# Editing a minibinder against an HTH hxlR-type protein

The target is an HTH hxlR-type domain-containing protein from Bacillota.

Target sequence: MAESNKKTFYCNVELSLDIIGGKWKPLIIHHIGGAGVIRYGQLKRKIPNINERVLSRQLRELEEANLIQRKIYDEVPPRVEYSLIGMGKTLVPILNELGSWGAEYNQTYQHGEVDFENEYTE

Starting binder, 66 residues: QSILDDMAYVLRQLEKPQRYLEKYKDYIDTFSPEQREAYDDAEDAADNYKIVYLILEEELEEEEAQ

Co-folded model of the target and the binder:
């Protein structure tokens, strides 16, 4: 019965959303993946509408899920960096496909405008 | 040192860069390259101390829950 503490999901999409769902986690993974290694401040500026406390909490949750790693370098001021690890890397092509779908949807229905100045082209 | 002592240190380190950013935030479009570099350095320092503070705060919450 100790093994019965796991959450029950009713489809794999629901399971995936429990891990990486919400407004922020896909965006965070996308930008970390695009940069390879990104400093905290750079990441924050890529997601300008997120509150810093929310961003910190989202990053901790992604770290606990074994999708990203955090490195803190002992210098003054400290340098805090993030990168994808393990299955976090496998999400990159998935999120790229999601972005492609969004772009096609927007071309069809003119849902909004995308500010490409916040996209990495490195 | 205690988590609280480390948090207090980080808050003190934030004061100068945060004051600099607040003073000059509305003048960015007038910056020389040297002024832009100084502003970027202050922003970087503030960003790094801020996330360290938040990490320490989370560690304190975890320690208190045990």
């Amino acid at each position: 019965m100790a093994e019965s503490n796991k959450k029950t999901f009713y489809c794999n999409v629901e399971l995936s959303l429990d891990i990486i769902g919400g407004k922020w986690k896909p965006l965070i993974i996308h930008h970390i993946g695009g940069a390879g290694v990104i400093r905290y401040g750079q990441l924050k500026r890529k997601i300008p509408n997120i509150n810093e406390r929310v961003l910190s909490r989202q990053l901790r949750e992604l770290e606990e899920a074994n999708l990203i790693q955090r490195k803190i370098y002992d210098e003054v001021p400290p340098r805090v960096e993030y990168s994808l690890i393990g299955m976090g890397k496998t999400l990159v092509p998935i999120l790229n496909e999601l972005g492609s779908w969004g772009a096609e949807y927007n071309q069809t229905y003119q849902h909004g405008e995308v500010d490409f100045e916040n996209e990495y082209t490195e | 040192q205690s988590i609280l002592d480390d948090m207090a240190y980080v808050l003190r380190q934030l004061e100068k860069p945060q004051r600099y950013l607040e003073k000059y935030k509305d003048y960015i479009d007038t910056f020389s390259p040297e002024q832009r570099e100084a502003y970027d350095d202050a922003e970087d320092a503030a960003d790094n101390y801020k996330i360290v503070y938040l990490i320490l705060e989370e560690e304190l919450e975890e320690e208190e829950a045990q």

All structures and changes in binding described here come from computation, not measurement.

## Mutant 1

Q: Do the binder edits D44->W/L54->D weaken binding?

A: Yes, predicted binding falls sharply. Both positions lie on the binder's second helix, where D44 forms a salt bridge with target R39 and L54 rests against target E52, R53 and S56. The mutant has no reliable bound structure. Losing either the charge pair or the nonpolar surface could be responsible.

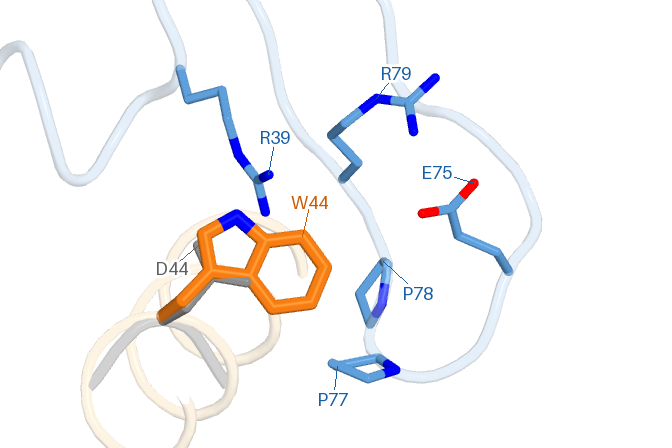
D44->W, laid onto the earlier design's pose near target R39, P78 and R79, with the old side chain gray, the new one orange and target residues blue. Each close-up shows one of several predicted models, with close polar atoms joined by dashes; the text follows the consensus of the predictions, so the two can differ.

## Mutant 2

Q: Predict the outcome of N48->Y on complex formation.

A: Complex formation is predicted to be strongly disfavoured. Midway along the second helix, N48 hydrogen-bonds to the backbone of target P78 and V80. The tyrosine mutant cannot be placed with confidence, perhaps because its ring is too large for this close approach.

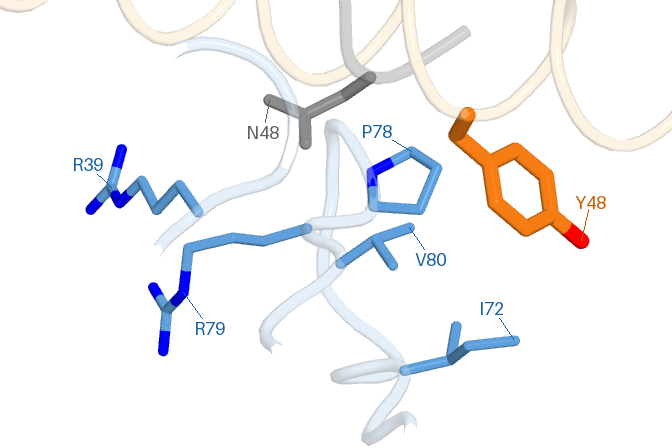
N48->Y beside target R39, P78 and V80.

## Mutant 3

Q: I need a binder at least as good as the best design so far. Does D47->Q clear that bar?

A: No, it is predicted to fall short. D47 sits against target G41 and forms salt bridges with target K44 and R45, despite the nearby negative charge of target E52. Neutral glutamine cannot form those bridges, a plausible cause, though its own placement is uncertain.

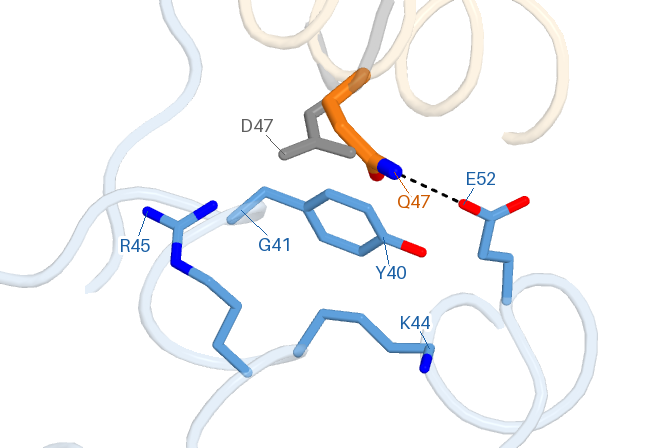
D47->Q among target G41, K44, R45 and E52.

## Mutant 4

Q: True or false: with Y49->R/E58->R, the binder no longer binds as well as the best design so far.

A: True, it is expected to bind far less well. Y49 lies against the target's loop prolines P77 and P78, while E58 hydrogen-bonds to target S56 and pairs with target R60. No dependable complex emerges. Repulsion from R60 is a reasonable suspect, but so is losing the aromatic ring.

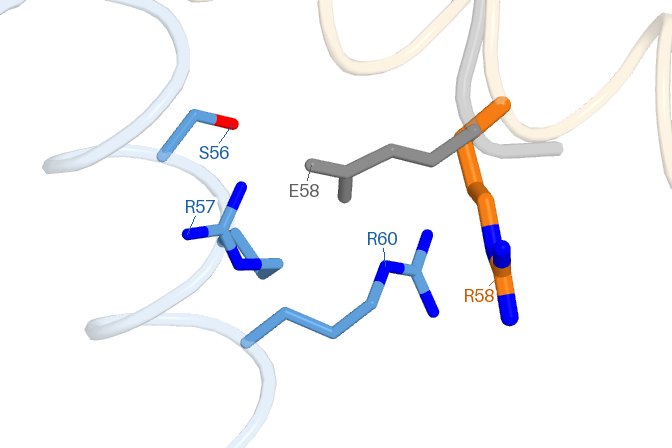
E58->R near target S56, R57 and R60.

## Mutant 5

Q: Does D47->I/N48->M weaken binding?

A: Yes, greatly, according to the prediction. Nonpolar side chains can replace neither the salt bridges of D47 nor the hydrogen bonds of N48 to the target backbone. Both losses may matter, but the mutant's binding mode is unresolved.

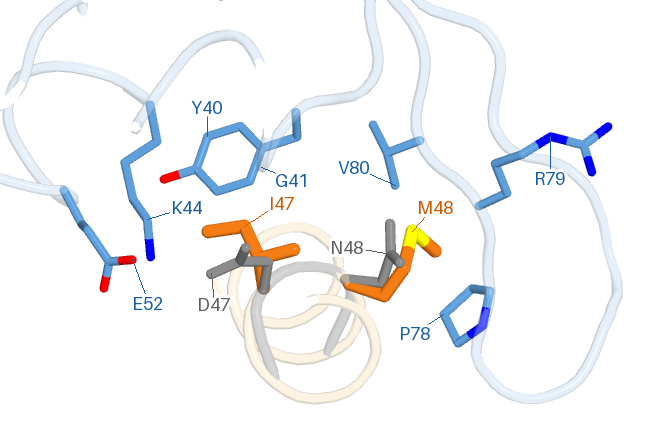
D47->I/N48->M, laid onto the earlier design's pose near target G41, K44, P78 and V80.

## Mutant 6

Q: What is the predicted effect of D47->E on complex formation?

A: It is predicted to be disfavoured. Glutamate keeps the salt bridge with target R45 but loses the one with target K44 and the contact with G41. Charge alone seems insufficient here: the shorter reach of aspartate apparently matters too.

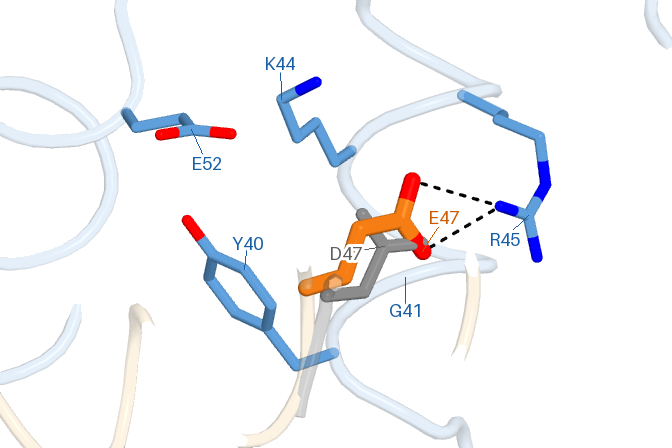
D47->E beside target G41, K44 and R45.

## Mutant 7

Q: Is I51->S/I55->M at least as good as the best design so far?

A: No, its predicted binding falls far short. I51 nestles among target Y40, S56 and V80, and I55, a helical turn later, leans on target R70. The mutant yields no trustworthy complex. Serine may leave a nonpolar patch poorly filled, although methionine could also contribute.

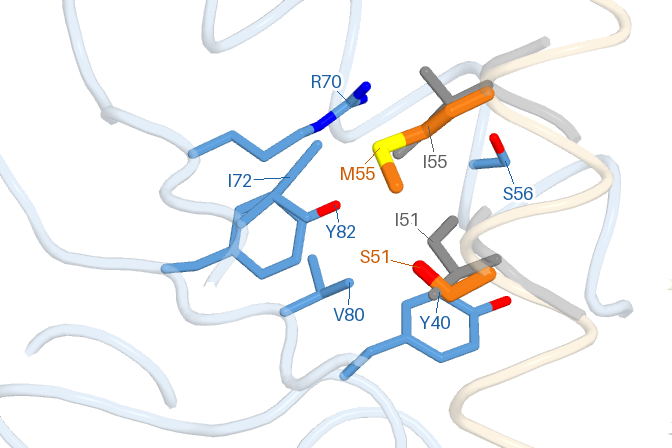
I51->S/I55->M facing target Y40, S56, R70 and V80.

## Mutant 8

Q: True or false: I51->V/E62->P leaves the binder weaker than the best design so far.

A: True, it is modelled to bind less well. Valine, one carbon smaller, still touches target Y40 and V80 but no longer reaches S56. Near the binder's C-terminus, proline gives up the salt bridge from E62 to target R60 and makes no lasting contact. It also removes a like charge near target E64, but may disturb the helix. Either edit could explain the decline.

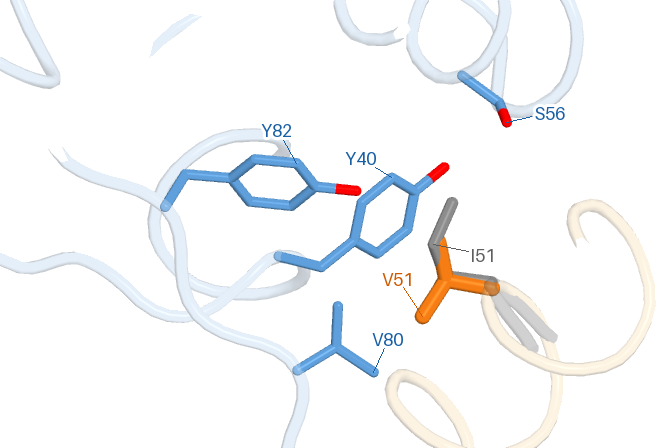
I51->V near target Y40, S56 and V80.

## Mutant 9

Q: Does A45->G/Y49->I weaken binding?

A: Yes, a large loss is predicted. A45 touches target P77, and Y49 covers both P77 and P78. The mutant's position on the target is uncertain. Glycine removes a methyl group and tends to loosen helices, while isoleucine lacks the flat ring that suits proline, so both are plausible causes.

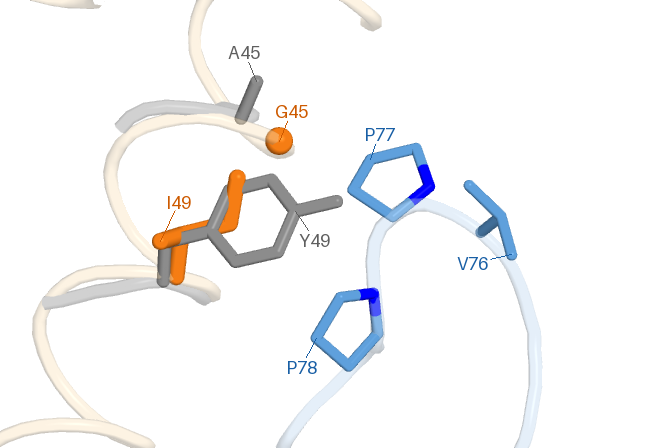
A45->G/Y49->I beside target V76, P77 and P78.

## Mutant 10

Q: Predict how D47->S affects complex formation.

A: Complex formation is predicted to be disfavoured. Serine only grazes target Y40, G41 and E52, and both salt bridges at this position disappear. Binder D44 also loses its bridge to target R39. Together with glutamine and glutamate, this suggests that position 47 needs both a short side chain and a negative charge.

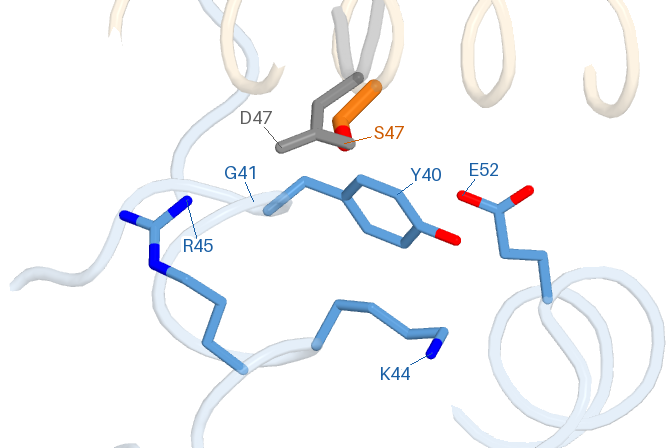
D47->S among target Y40, G41, K44, R45 and E52.

## Mutant 11

Q: Does N48->Q/I51->M at least match the best design so far?

A: No, it is predicted to fall well below it. Glutamine extends the amide that hydrogen-bonds to the backbone of target P78 and V80. Methionine replaces the branched side chain against target Y40 and V80 with a flexible one. These sites may demand an exact shape, but no credible complex is available to show it.

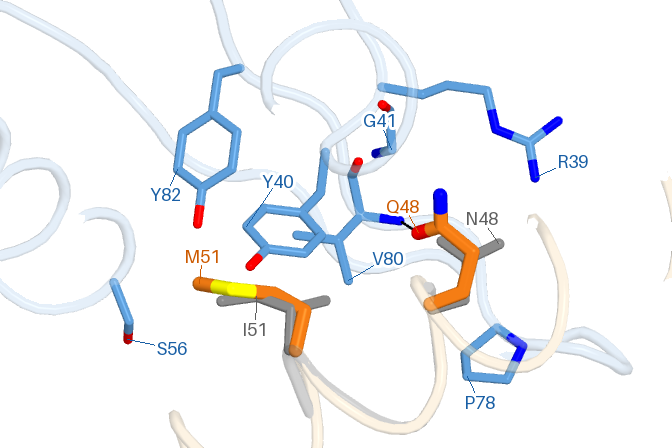
N48->Q/I51->M near target Y40, S56, P78 and V80.

## Mutant 12

Q: True or false: with N48->D, the binder no longer binds as well as the best design so far.

A: False, it is predicted to bind better. Aspartate loses the hydrogen bond to the backbone of target P78 but keeps the one to V80. It still touches P78, and adds contact with target R79 and a salt bridge with target R39. Binder D44 also settles against R39 and gains a bridge to target R45. Adding negative charge without bulk probably suits this arginine-rich spot. The edit is carried forward.

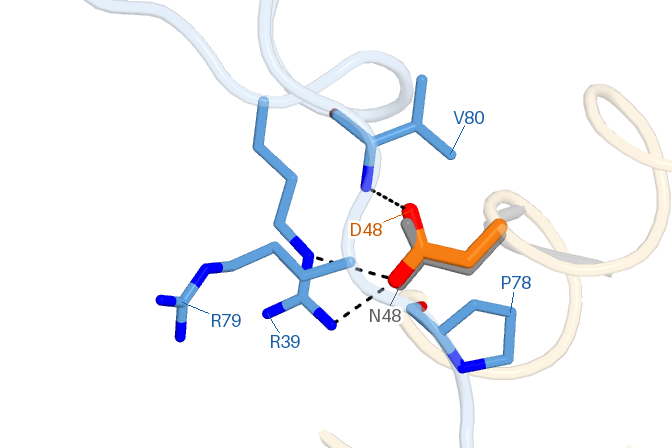
N48->D beside target R39, P78, R79 and V80.

## Mutant 13

Q: Does V10->N/E43->R weaken binding?

A: No, it is predicted to strengthen it. Position 10, on the first helix, has no persistent target contact before or after. On the second helix, E43 only brushes target R45, whereas arginine lies against it, bringing two positive charges together. The contacts do not clearly explain the gain, and neither edit can be credited alone. Both are kept.

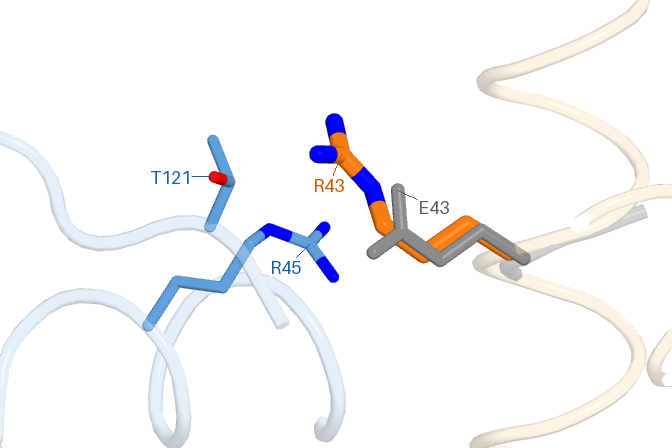
E43->R near target R45 and T121.

## Mutant 14

Q: Predict the outcome of L54->R/E59->Y on complex formation.

A: It is predicted to be strongly disfavoured. Arginine keeps the leucine's contact with target S56, but loses its packing against target E52 and R53 and puts a positive charge near R53. Binder K50 also ends up near the like charge of target K44. Position 59 goes from grazing target R60 to no regular contact. Both charged replacements for L54 occur in poor mutants, suggesting a nonpolar preference, though neither is tested alone.

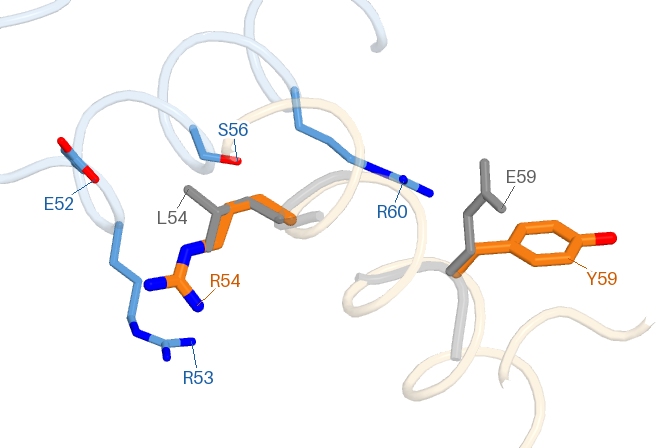
L54->R/E59->Y facing target E52, R53, S56 and R60.

## Mutant 15

Q: I need to at least equal the best design so far. Does P17->Y/V52->I clear that bar?

A: Yes, and it is predicted to surpass it. Binder V52 touches target P78, while the larger isoleucine also reaches target V80. Binder D48 now rests against V80 too. On the first helix, P17 has no stable target contact, and tyrosine just skims target P77. Fuller packing may explain the gain, but replacing a helical proline could also help. Both edits are carried forward.

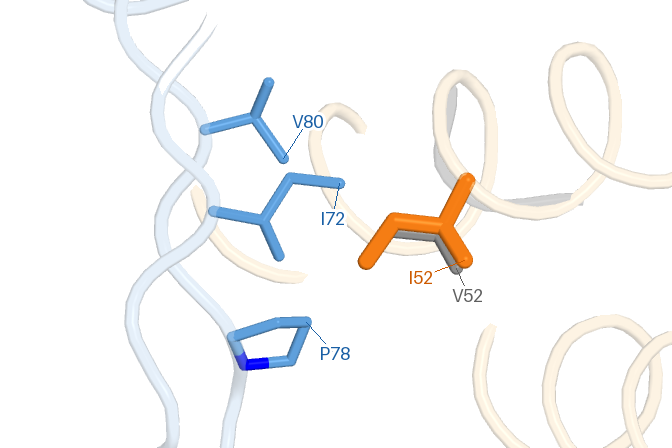
V52->I beside target I72, P78 and V80.

## Mutant 16

Q: True or false: with Y9->L/I51->K, the binder falls behind the best design so far.

A: True, predicted binding is much weaker. Y9, on the first helix, has only marginal contact with target V76, whereas I51 fits against target Y40, S56 and V80. Placing a charge in that largely nonpolar site seems the likelier problem, but the edits are not separated and the bound structure is unreliable.

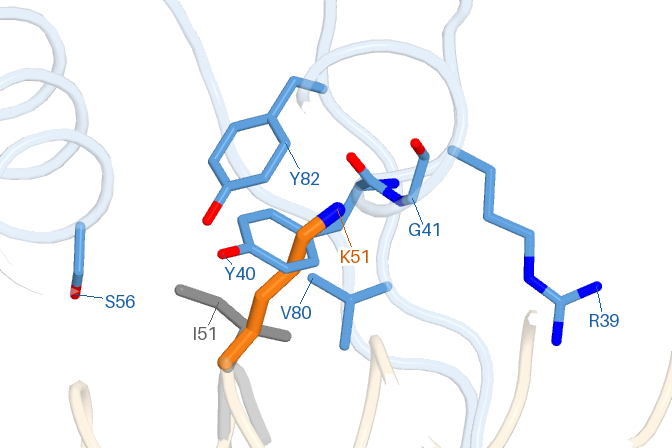
I51->K, laid onto the earlier design's pose near target Y40, S56 and V80.

## Mutant 17

Q: Does D44->E/E58->R weaken binding?

A: Yes, the predicted loss is large. In the best design so far, D44 bridges target R39 and R45, while E58 hydrogen-bonds to target S56, touches R57 and pairs with R60. The mutant cannot be positioned reliably. As in mutant 4, arginine at 58 may be repelled by the target's arginines, though lengthening D44 could also hurt.

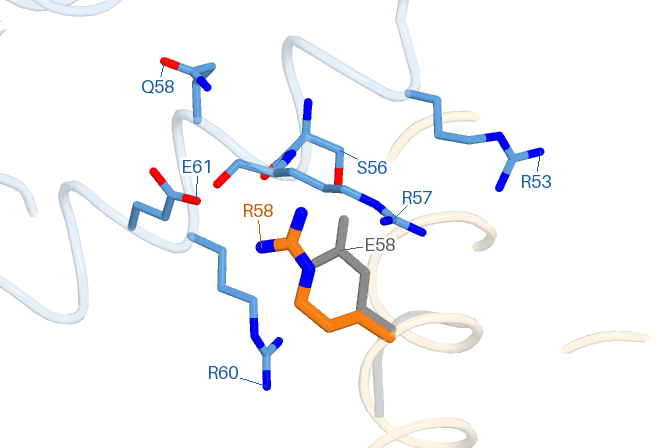
E58->R near target R53, S56, R57 and R60.

## What this target wants

The best design overall is mutant 15, carrying V10->N/P17->Y/E43->R/N48->D/V52->I. It is predicted to bind far better than the starting binder, with a confidently modelled interface.

Final sequence: QSILDDMAYNLRQLEKYQRYLEKYKDYIDTFSPEQREAYDDARDAADDYKIIYLILEEELEEEEAQ

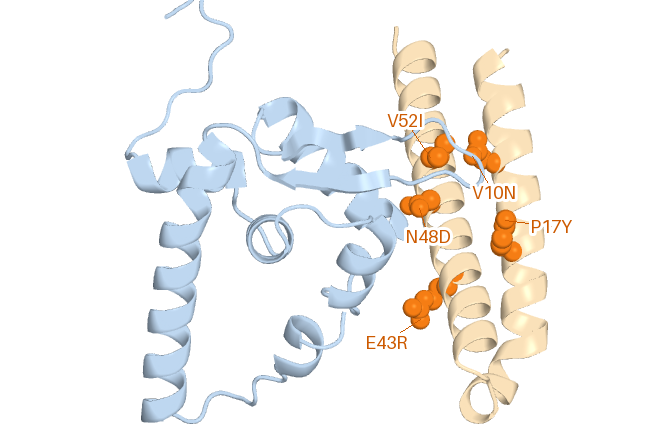
The final complex, with the target pale blue, the binder pale orange and side chains that differ from the start as orange spheres.

The binder's second helix carries the interface. The predictions favour short acidic side chains at 44, 47 and 48, facing target R39, K44 and R45. The evidence is clearest at 47 and 48, where single edits point to aspartate. Further along, binder E57, E58, E61 and E62 pair with target R53, R57 and R60, and binder K50 with target E52.

Between the acidic groups, the favoured design offers close packing: A45 and Y49 against the target's P77–P78 loop, isoleucines at 51 and 52 around target V80, L54 by target S56, and I55 against target R70. Support for these choices comes from contacts and paired edits, so individual contributions remain uncertain.

The predictions argue against lengthening or neutralising D47 and against larger side chains at 48. More tentatively, they discourage smaller, unbranched or charged replacements for I51, charge at 54, loss of the ring at 49, and positive charge at 58.